Nanobody design against a bacterial putative pre-16S rRNA nuclease

Target, the putative pre-16S rRNA nuclease: MKGRVLAVDYGSRRIGLALSDPTGTATEPLPTVERRGDDQAAREVAEVARQRGARTVVVGLPLRLDGTEGPQAQAARRFALRLEQYAGVPVRLWDERLTSVQAERLLVDGGIRRARRRLLRDQLSAALLLRSFLEAQPDP

Starting nanobody: EVQLVESGGGLVQAGGSLRLFCAASGFTVSHDFMAWLRQAPGKRREWVALILGDKTLYYADSVKDRFTISRDNAKNTVSLQMNSLKPEDTAIYFCARIGYNGNYLWGQGTQVTVSS

Computed backbone of the complex, before any changes:
Amino acid sequence: MKGRVLAVDYGSRRIGLALSDPTGTATEPLPTVERRGDDQAAREVAEVARQRGARTVVVGLPLRLDGTEGPQAQAARRFALRLEQYAGVPVRLWDERLTSVQAERLLVDGGIRRARRRLLRDQLSAALLLRSFLEAQPDP
Amino acid sequence: EVQLVESGGGLVQAGGSLRLFCAASGFTVSHDFMAWLRQAPGKRREWVALILGDKTLYYADSVKDRFTISRDNAKNTVSLQMNSLKPEDTAIYFCARIGYNGNYLWGQGTQVTVSS
Repeated sequence: MKGRVLAVDYGSRRIGLALSDPTGTATEPLPTVERRGDDQAAREVAEVARQRGARTVVVGLPLRLDGTEGPQAQAARRFALRLEQYAGVPVRLWDERLTSVQAERLLVDGGIRRARRRLLRDQLSAALLLRSFLEAQPDP
Repeated sequence: EVQLVESGGGLVQAGGSLRLFCAASGFTVSHDFMAWLRQAPGKRREWVALILGDKTLYYADSVKDRFTISRDNAKNTVSLQMNSLKPEDTAIYFCARIGYNGNYLWGQGTQVTVSS
């Protein structure tokens, strides 16, 4: 995958973001975007993609473990379609069934208090999503 | 082999400073989440600081403004600068890497003892 990839972990209140370098070898968390509505959030995420020079945006698709879409996955899909209208670059969906569970497990294992876990979980989830996507691509 | 080796621990008086180092081999520290954790006697292991890329993501409330996590890409190391040390900072300090699939790699730890 050539160029920077922006990973988006869609959530009802906050949207987690992580960005790759141009070669896809390093990842960097970005500040979360507060979601007050899908249109506002999509415009802000698209602006982040443009300002940071992302060539591809990846939105996590939180499928159920059996591979079906529940309400959260459907909301993420709708958000990705809206984001595509503003982004000016390809927007892809990517399976994230396990990354949010992994992020929560890491935070609990690390003893991080519940009050602190919310924002950090979003950043970890986005970064894990990004690395999962990059690892699956044939071109480093 | 992928390994993390901590160093720099020791005995220091309260109010003093100490710098811990974590040397990585078999991977590049700039590509993964890197963390310092600690475990005091009789307590659970807790995160002290977390860094990804050039950004520090987390400091425990008890160490904020006293500890600084940093990375040296040329030496492939992560360090923890600890200032204004207190007896409650006494612990075994561990360096950890969090890989792409959420796998932890731990070092063996280095003891820090802060005396009154």

All structures and effects on binding described here are computed, not measured.

1. We begin with L52K/Y100S. The binder's L52, in CDR2, rests on target P29, and its Y100, in CDR3, lies against target R131 and E135. By the model, the variant is less likely to bind than the start, which remains the running best. No reliable pose emerges, so lost packing surface is only a guess at the cause.

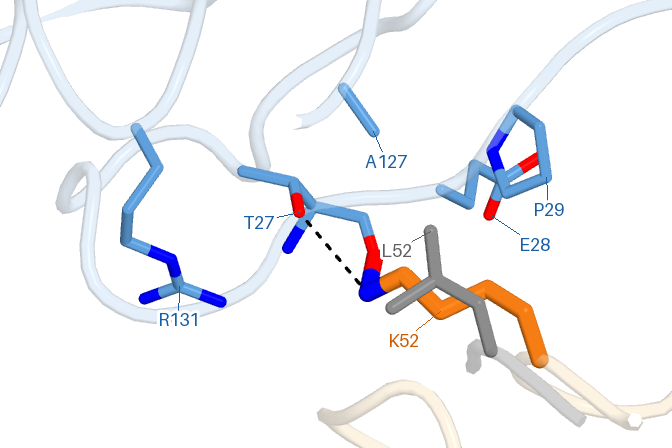
L52K near target E28 and P29, with the old side chain gray, the new one orange and target residues blue. In every panel, a dashed line is a polar contact in that particular model; a bond that most other predictions lack is treated as absent in the text.

2. L57T/Y58L changes two CDR2 neighbors: L57 touches target P29, while Y58 lies across target I112, R116 and L120. Predicted binding becomes less likely. The model cannot place this variant with confidence, leaving the two changes' roles unresolved.

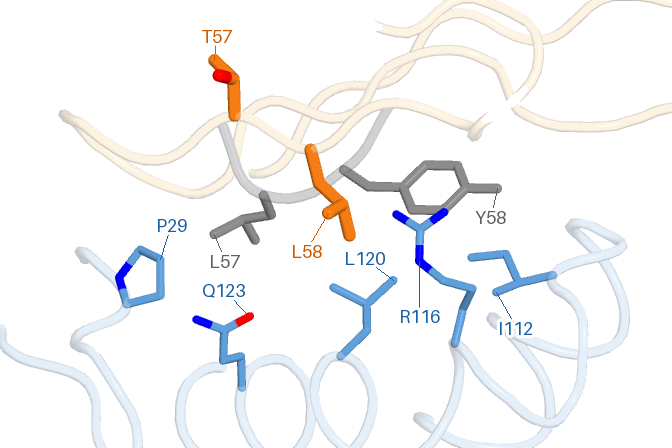
Y58L and L57T laid onto the earlier pose, near target P29, I112, R116 and L120.

3. In L57I/I98Y/Y100V, the old L57 meets target P29, I98 in CDR3 meets target L106, and Y100 meets target R131 and E135. The modelled chance of binding is about the same, so the start is kept. The pose is too uncertain to show whether these changes are neutral or cancel out.

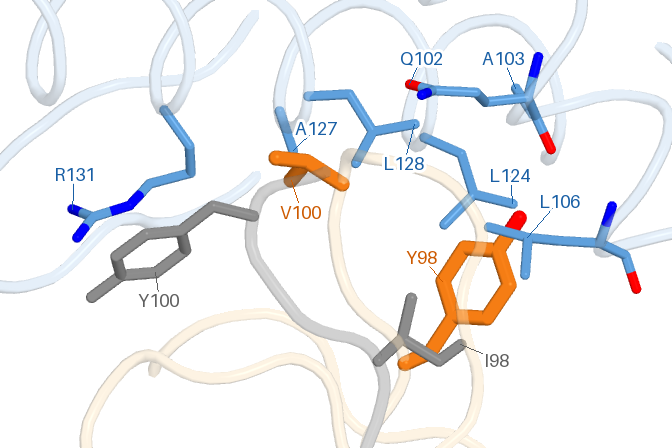
Y100V and I98Y laid onto the earlier pose, near target L106, L128 and R131.

4. S30Y/L52I/Y100V alters all three CDRs. S30 grazes target A26, L52 sits on target P29, and Y100 leans on target R131 and E135. The model finds this design more likely to bind, and it becomes the running best. Y30 now rests against A26, while I52 and V100 keep their predecessors' partners. Fuller CDR1 packing may help, despite binder R97 approaching the like-charged target R131, but no change is isolated.

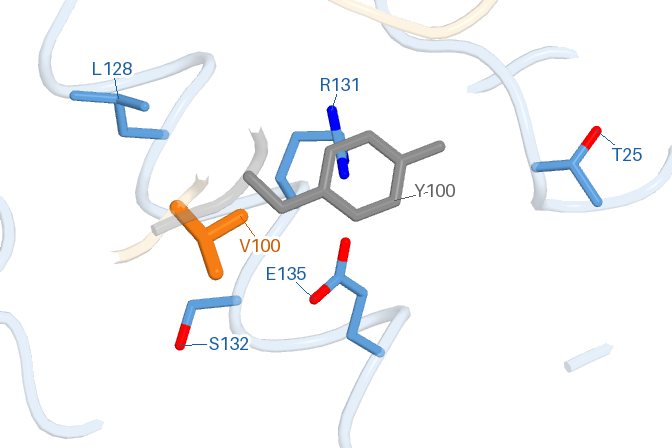
Y100V beside target R131, S132 and E135.

5. Next is F33L/L57F/I98E. F33, in CDR1, covers target L124 and A127; L57 touches target P29 and I98 target L106. Binding is predicted to be much less likely than for the running best. There is no dependable pose, though shrinking a ring and putting a charge beside a leucine could both spoil hydrophobic packing.

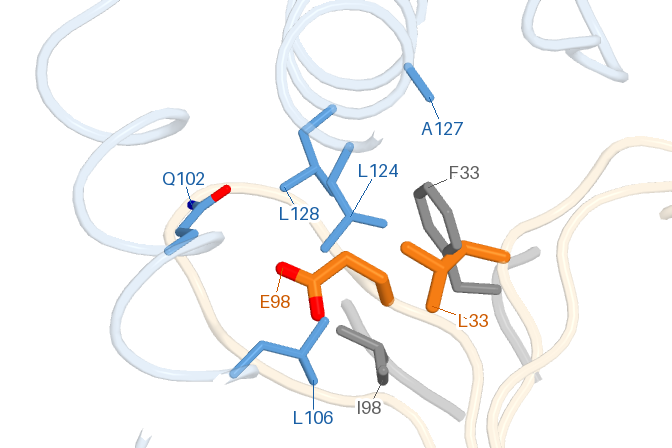
F33L and I98E near target L106, L124 and A127.

6. D32E/D54V replaces two aspartates: D32 in CDR1 forms a salt bridge with target R131, and D54 in CDR2 has no steady partner. The result is much more likely to bind, by the model, and both changes join the running best. E32 keeps the bridge and V54 brushes target E28, while binder F33 gains target R131 and binder L57 gains target Q123. Glutamate's reach may suit the bridge better, or removing an acid near E28 may ease repulsion.

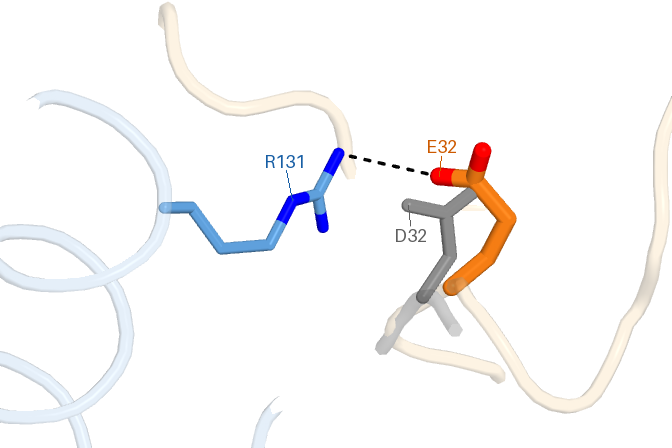
D32E beside target R131.

7. With Y58H/Y59S/G102S, we change Y58, lying on target I112, R116 and L120; Y59, which has a backbone hydrogen bond to that arginine; and G102 in CDR3, which skims target Q102 and L106. The model makes binding much less likely. H58 keeps I112 and L120 but loses R116, and both serines make only glancing contacts. A weaker hold on target R116 may be responsible.

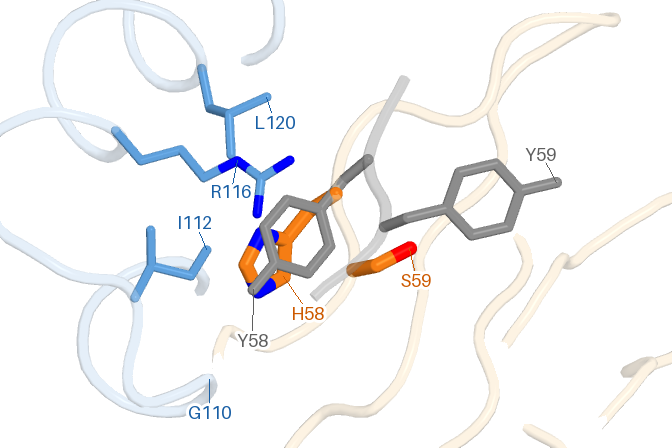
Y58H and Y59S near target I112, R116 and L120.

8. Y58H/G102S again replaces the tyrosine on target I112, R116 and L120 and the glycine near target Q102 and L106. This pair is less likely to bind than the running best, by the model. H58 touches L120 and hydrogen-bonds to target Q123, while S102 bonds to target Q102 and R105; apparently these bonds do not repay the lost packing. The drop is milder than in round 7, which differs only by Y59S, so binder Y59 seems worth keeping.

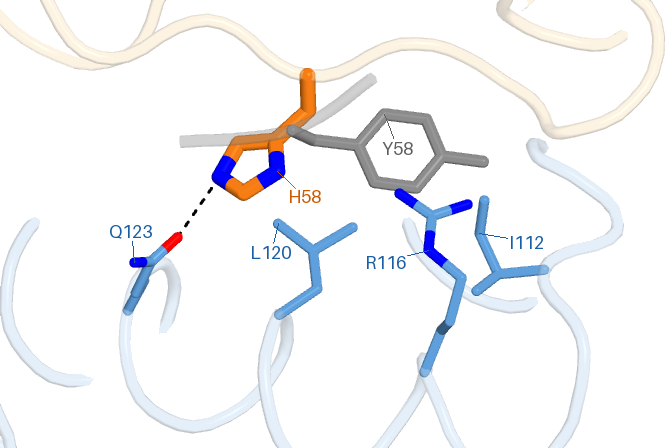
Y58H among target I112, R116, L120 and Q123.

9. Y58H/Y59S/N103F changes both tyrosines that engage target R116, along with N103, a CDR3 residue without a steady contact. The computed likelihood of binding falls sharply. H58 rests on target I112 and L120, S59 scarcely reaches R116, and F103 just brushes target R105. As in round 7, loosening around R116 is a plausible cause.

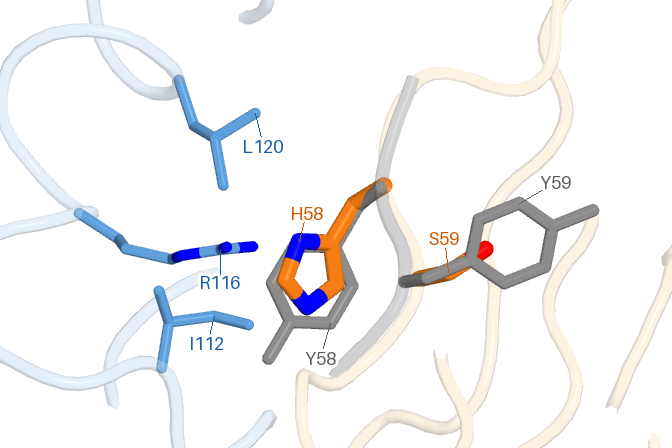
Y58H and Y59S beside target I112, R116 and L120.

10. In H31G/G102S, the CDR1 histidine lies against target T25 and A26, and the glycine lightly meets target Q102 and L106. The variant comes out less likely to bind in the model. S102 settles on L106, but G31 only skims target T25, A26 and R131. Losing the histidine ring probably removes useful packing and may loosen the loop.

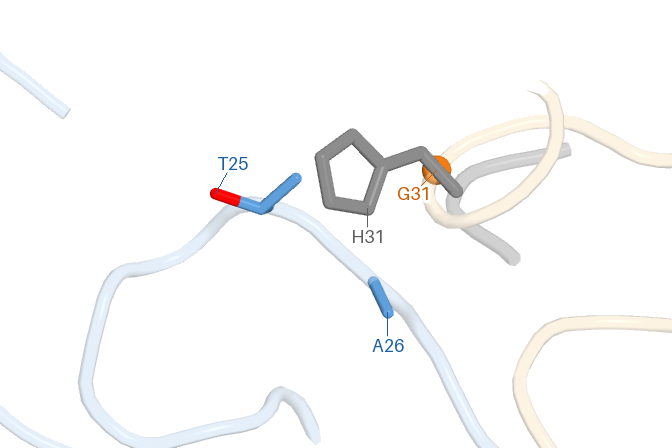
H31G beside target T25 and A26.

11. F33W/Y58N/Y59M exchanges three aromatics. F33 covers target L124, A127, L128 and R131, Y58 spans target I112, R116 and L120, and Y59 bonds to that R116. By the model, binding is far less likely. Without a trustworthy pose, crowding by tryptophan and lost CDR2 packing remain conjectures.

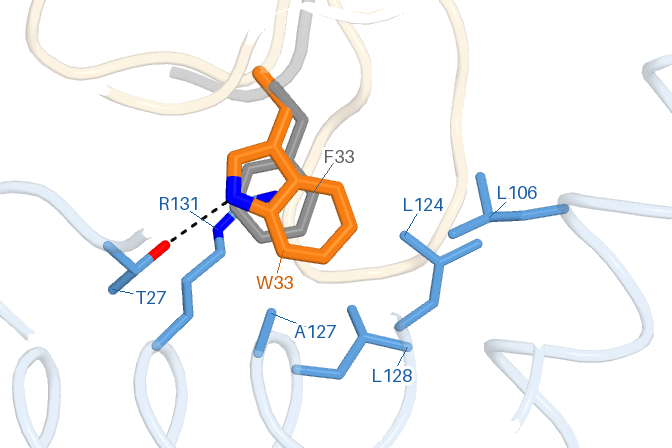
F33W near target L124, A127, L128 and R131.

12. E32D/Y58F/V100Y restores two starting residues and removes a hydroxyl. E32 pairs with target R131, Y58 lies on target I112, R116 and L120, and V100 touches target R131 and S132. This design is predicted to be much less likely to bind. D32 keeps the bridge, F58 retains only L120, and Y100 reaches target Q102 and E135. Binder W47, in the framework, trades its backbone bond with target G110 for a bond to target L106, suggesting a wider rearrangement.

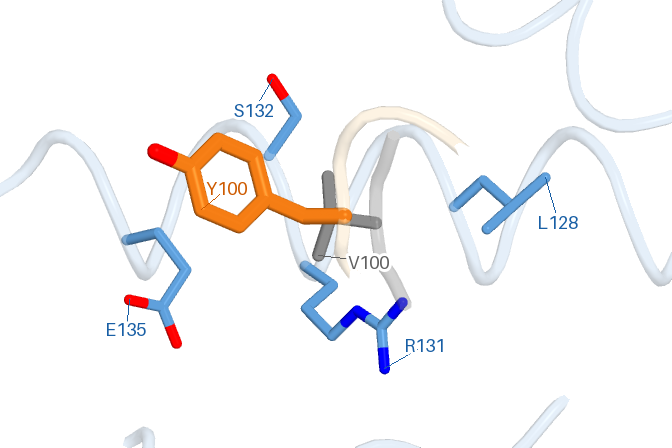
V100Y near target R131, S132 and E135.

13. K55N/G102I replaces a CDR2 lysine resting on target P29 and the glycine grazing target Q102 and L106. The model judges binding less likely. N55 makes a backbone hydrogen bond with target E28, and I102 fits against Q102 and L106. Binder F33 loses target L124 and binder W47 its bond to target G110, but the mixed gains and losses give no clear explanation.

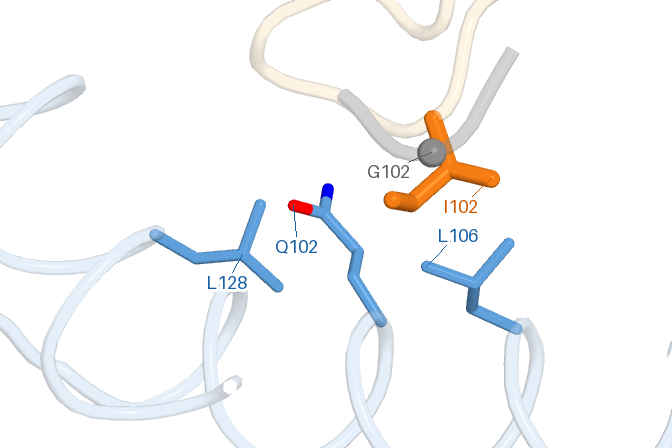
G102I beside target Q102, L106 and L128.

14. H31G/K55S/V100Y changes the residues touching target T25 and A26, target P29, and target R131 and S132, respectively. Binding becomes much less likely, by the model. G31 makes only faint contacts, S55 bonds to target E28, and Y100 lies on target S132 and E135. As in round 12, the tyrosine misses R131, so valine may fit this background better, although it is never changed alone.

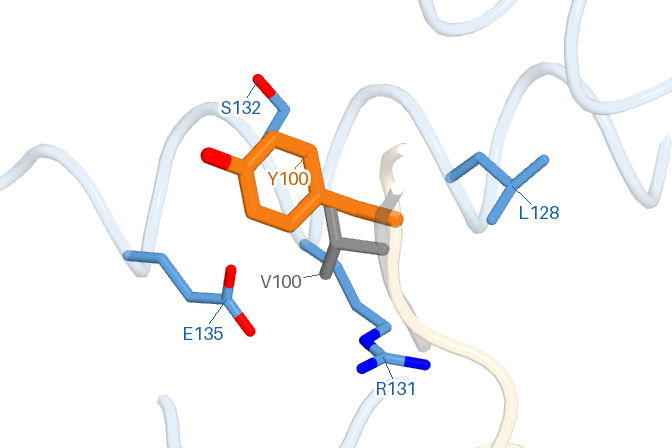
V100Y beside target L128, R131, S132 and E135.

15. In I52M/Y58A/V100T, I52 starts on target P29, Y58 on target I112, R116 and L120, and V100 on target R131 and S132. The model rates the variant far less likely to bind and gives no settled pose. Cutting tyrosine back to alanine could leave a hydrophobic patch uncovered, but the other changes may also contribute.

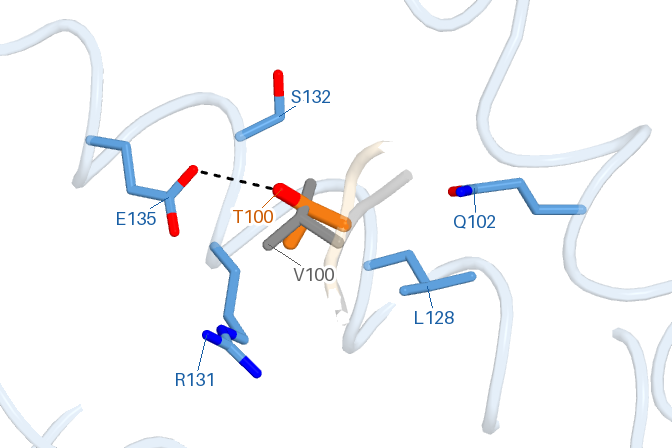
V100T near target L128, R131 and S132.

16. F33L/V54L/G102V replaces the ring over target L124, A127, L128 and R131, the valine brushing target E28, and the glycine near target Q102 and L106. Predicted chances of binding drop steeply. The pose is uncertain, but every variant lacking binder F33 has fared very poorly, hinting that phenylalanine suits this helical face.

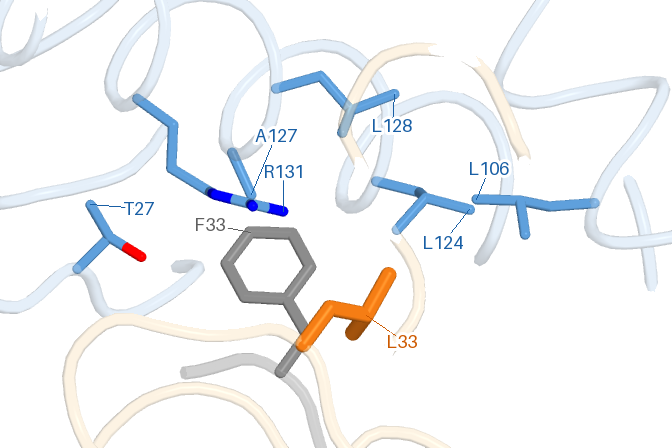
F33L among target L124, A127, L128 and R131.

17. V54A/G102T alters two light contacts, V54 with target E28 and G102 with target Q102 and L106. The design is much less likely to bind, by the model. A54 gains a backbone bond to E28 and T102 rests on Q102. However, binder L57 loses target L120 and Q123, and binder Y58 loses target I112, so the cost may lie in disturbed CDR2 packing.

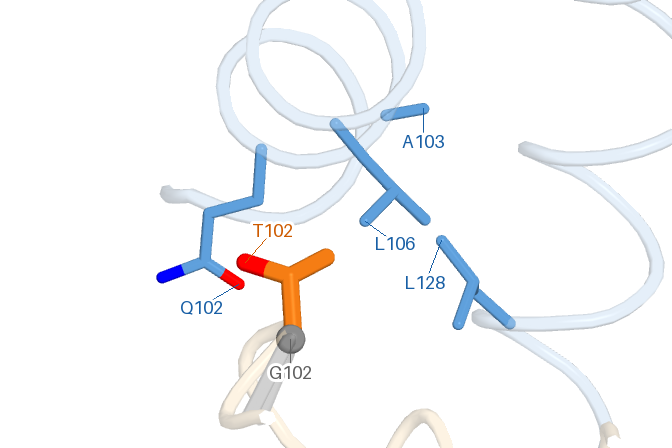
G102T beside target Q102 and L106.

18. Y58H/G102S/N103F replaces the tyrosine on target I112, R116 and L120, the glycine skimming target Q102 and L106, and the unpartnered asparagine. The model finds it much more likely to bind, and it becomes the running best. The pose shifts: H58 lies on target L119 and L120 and bonds to target Q123, S102 makes a backbone bond with Q102, and F103 covers L106. Only N103F separates this from round 8, so it makes the difference here, perhaps by anchoring the new pose on the leucine. Round 9 shows that it is not sufficient in every background.

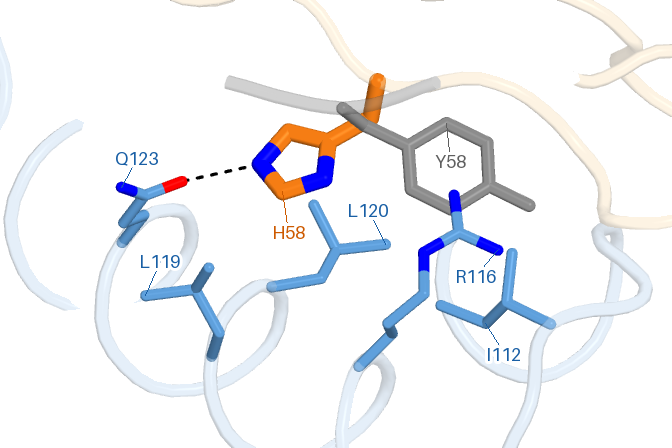
Y58H near target L119, L120 and Q123.

The overall best carries S30Y/D32E/L52I/D54V/Y58H/Y100V/G102S/N103F. It has a confidently predicted interface and, by the model, is much more likely to bind than the start.

Final nanobody: EVQLVESGGGLVQAGGSLRLFCAASGFTVYHEFMAWLRQAPGKRREWVALIIGVKTLHYADSVKDRFTISRDNAKNTVSLQMNSLKPEDTAIYFCARIGVNSFYLWGQGTQVTVSS

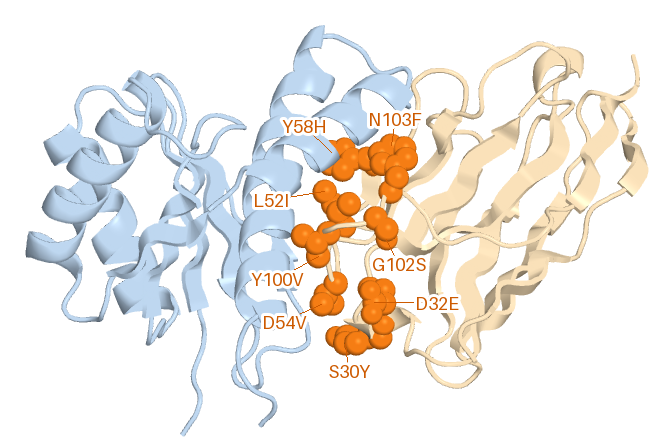
The final complex, with the target pale blue, the binder pale orange and side chains that differ from the start as orange spheres.

The predictions favor a binder that covers the target's helical leucines with nonpolar side chains. Binder I98, F103 and Y104 gather on target L106, binder F33 covers target A127 and L128, and binder I52 meets target L124. Binder W47, L50 and H58 share target L120, though histidine at 58 is favored only alongside both S102 and F103.

Around this core, the model favors complementary charges: binder E32 with target R131, binder D61 with target R116, and binder R44 with target D109. Hydrogen bonds tie binder positions 54 to 56 to target E28, and binder G99 and S102 to target Q102. The preferred design also keeps its own H31 and Y59, with compact valines at 54 and 100.

The predictions argue most directly against serine at binder position 59. With less certainty, since the changes came in groups, they also disfavor replacing the binder's F33, stripping H31 to glycine, putting an acid at 98, or placing a branched side chain at 102.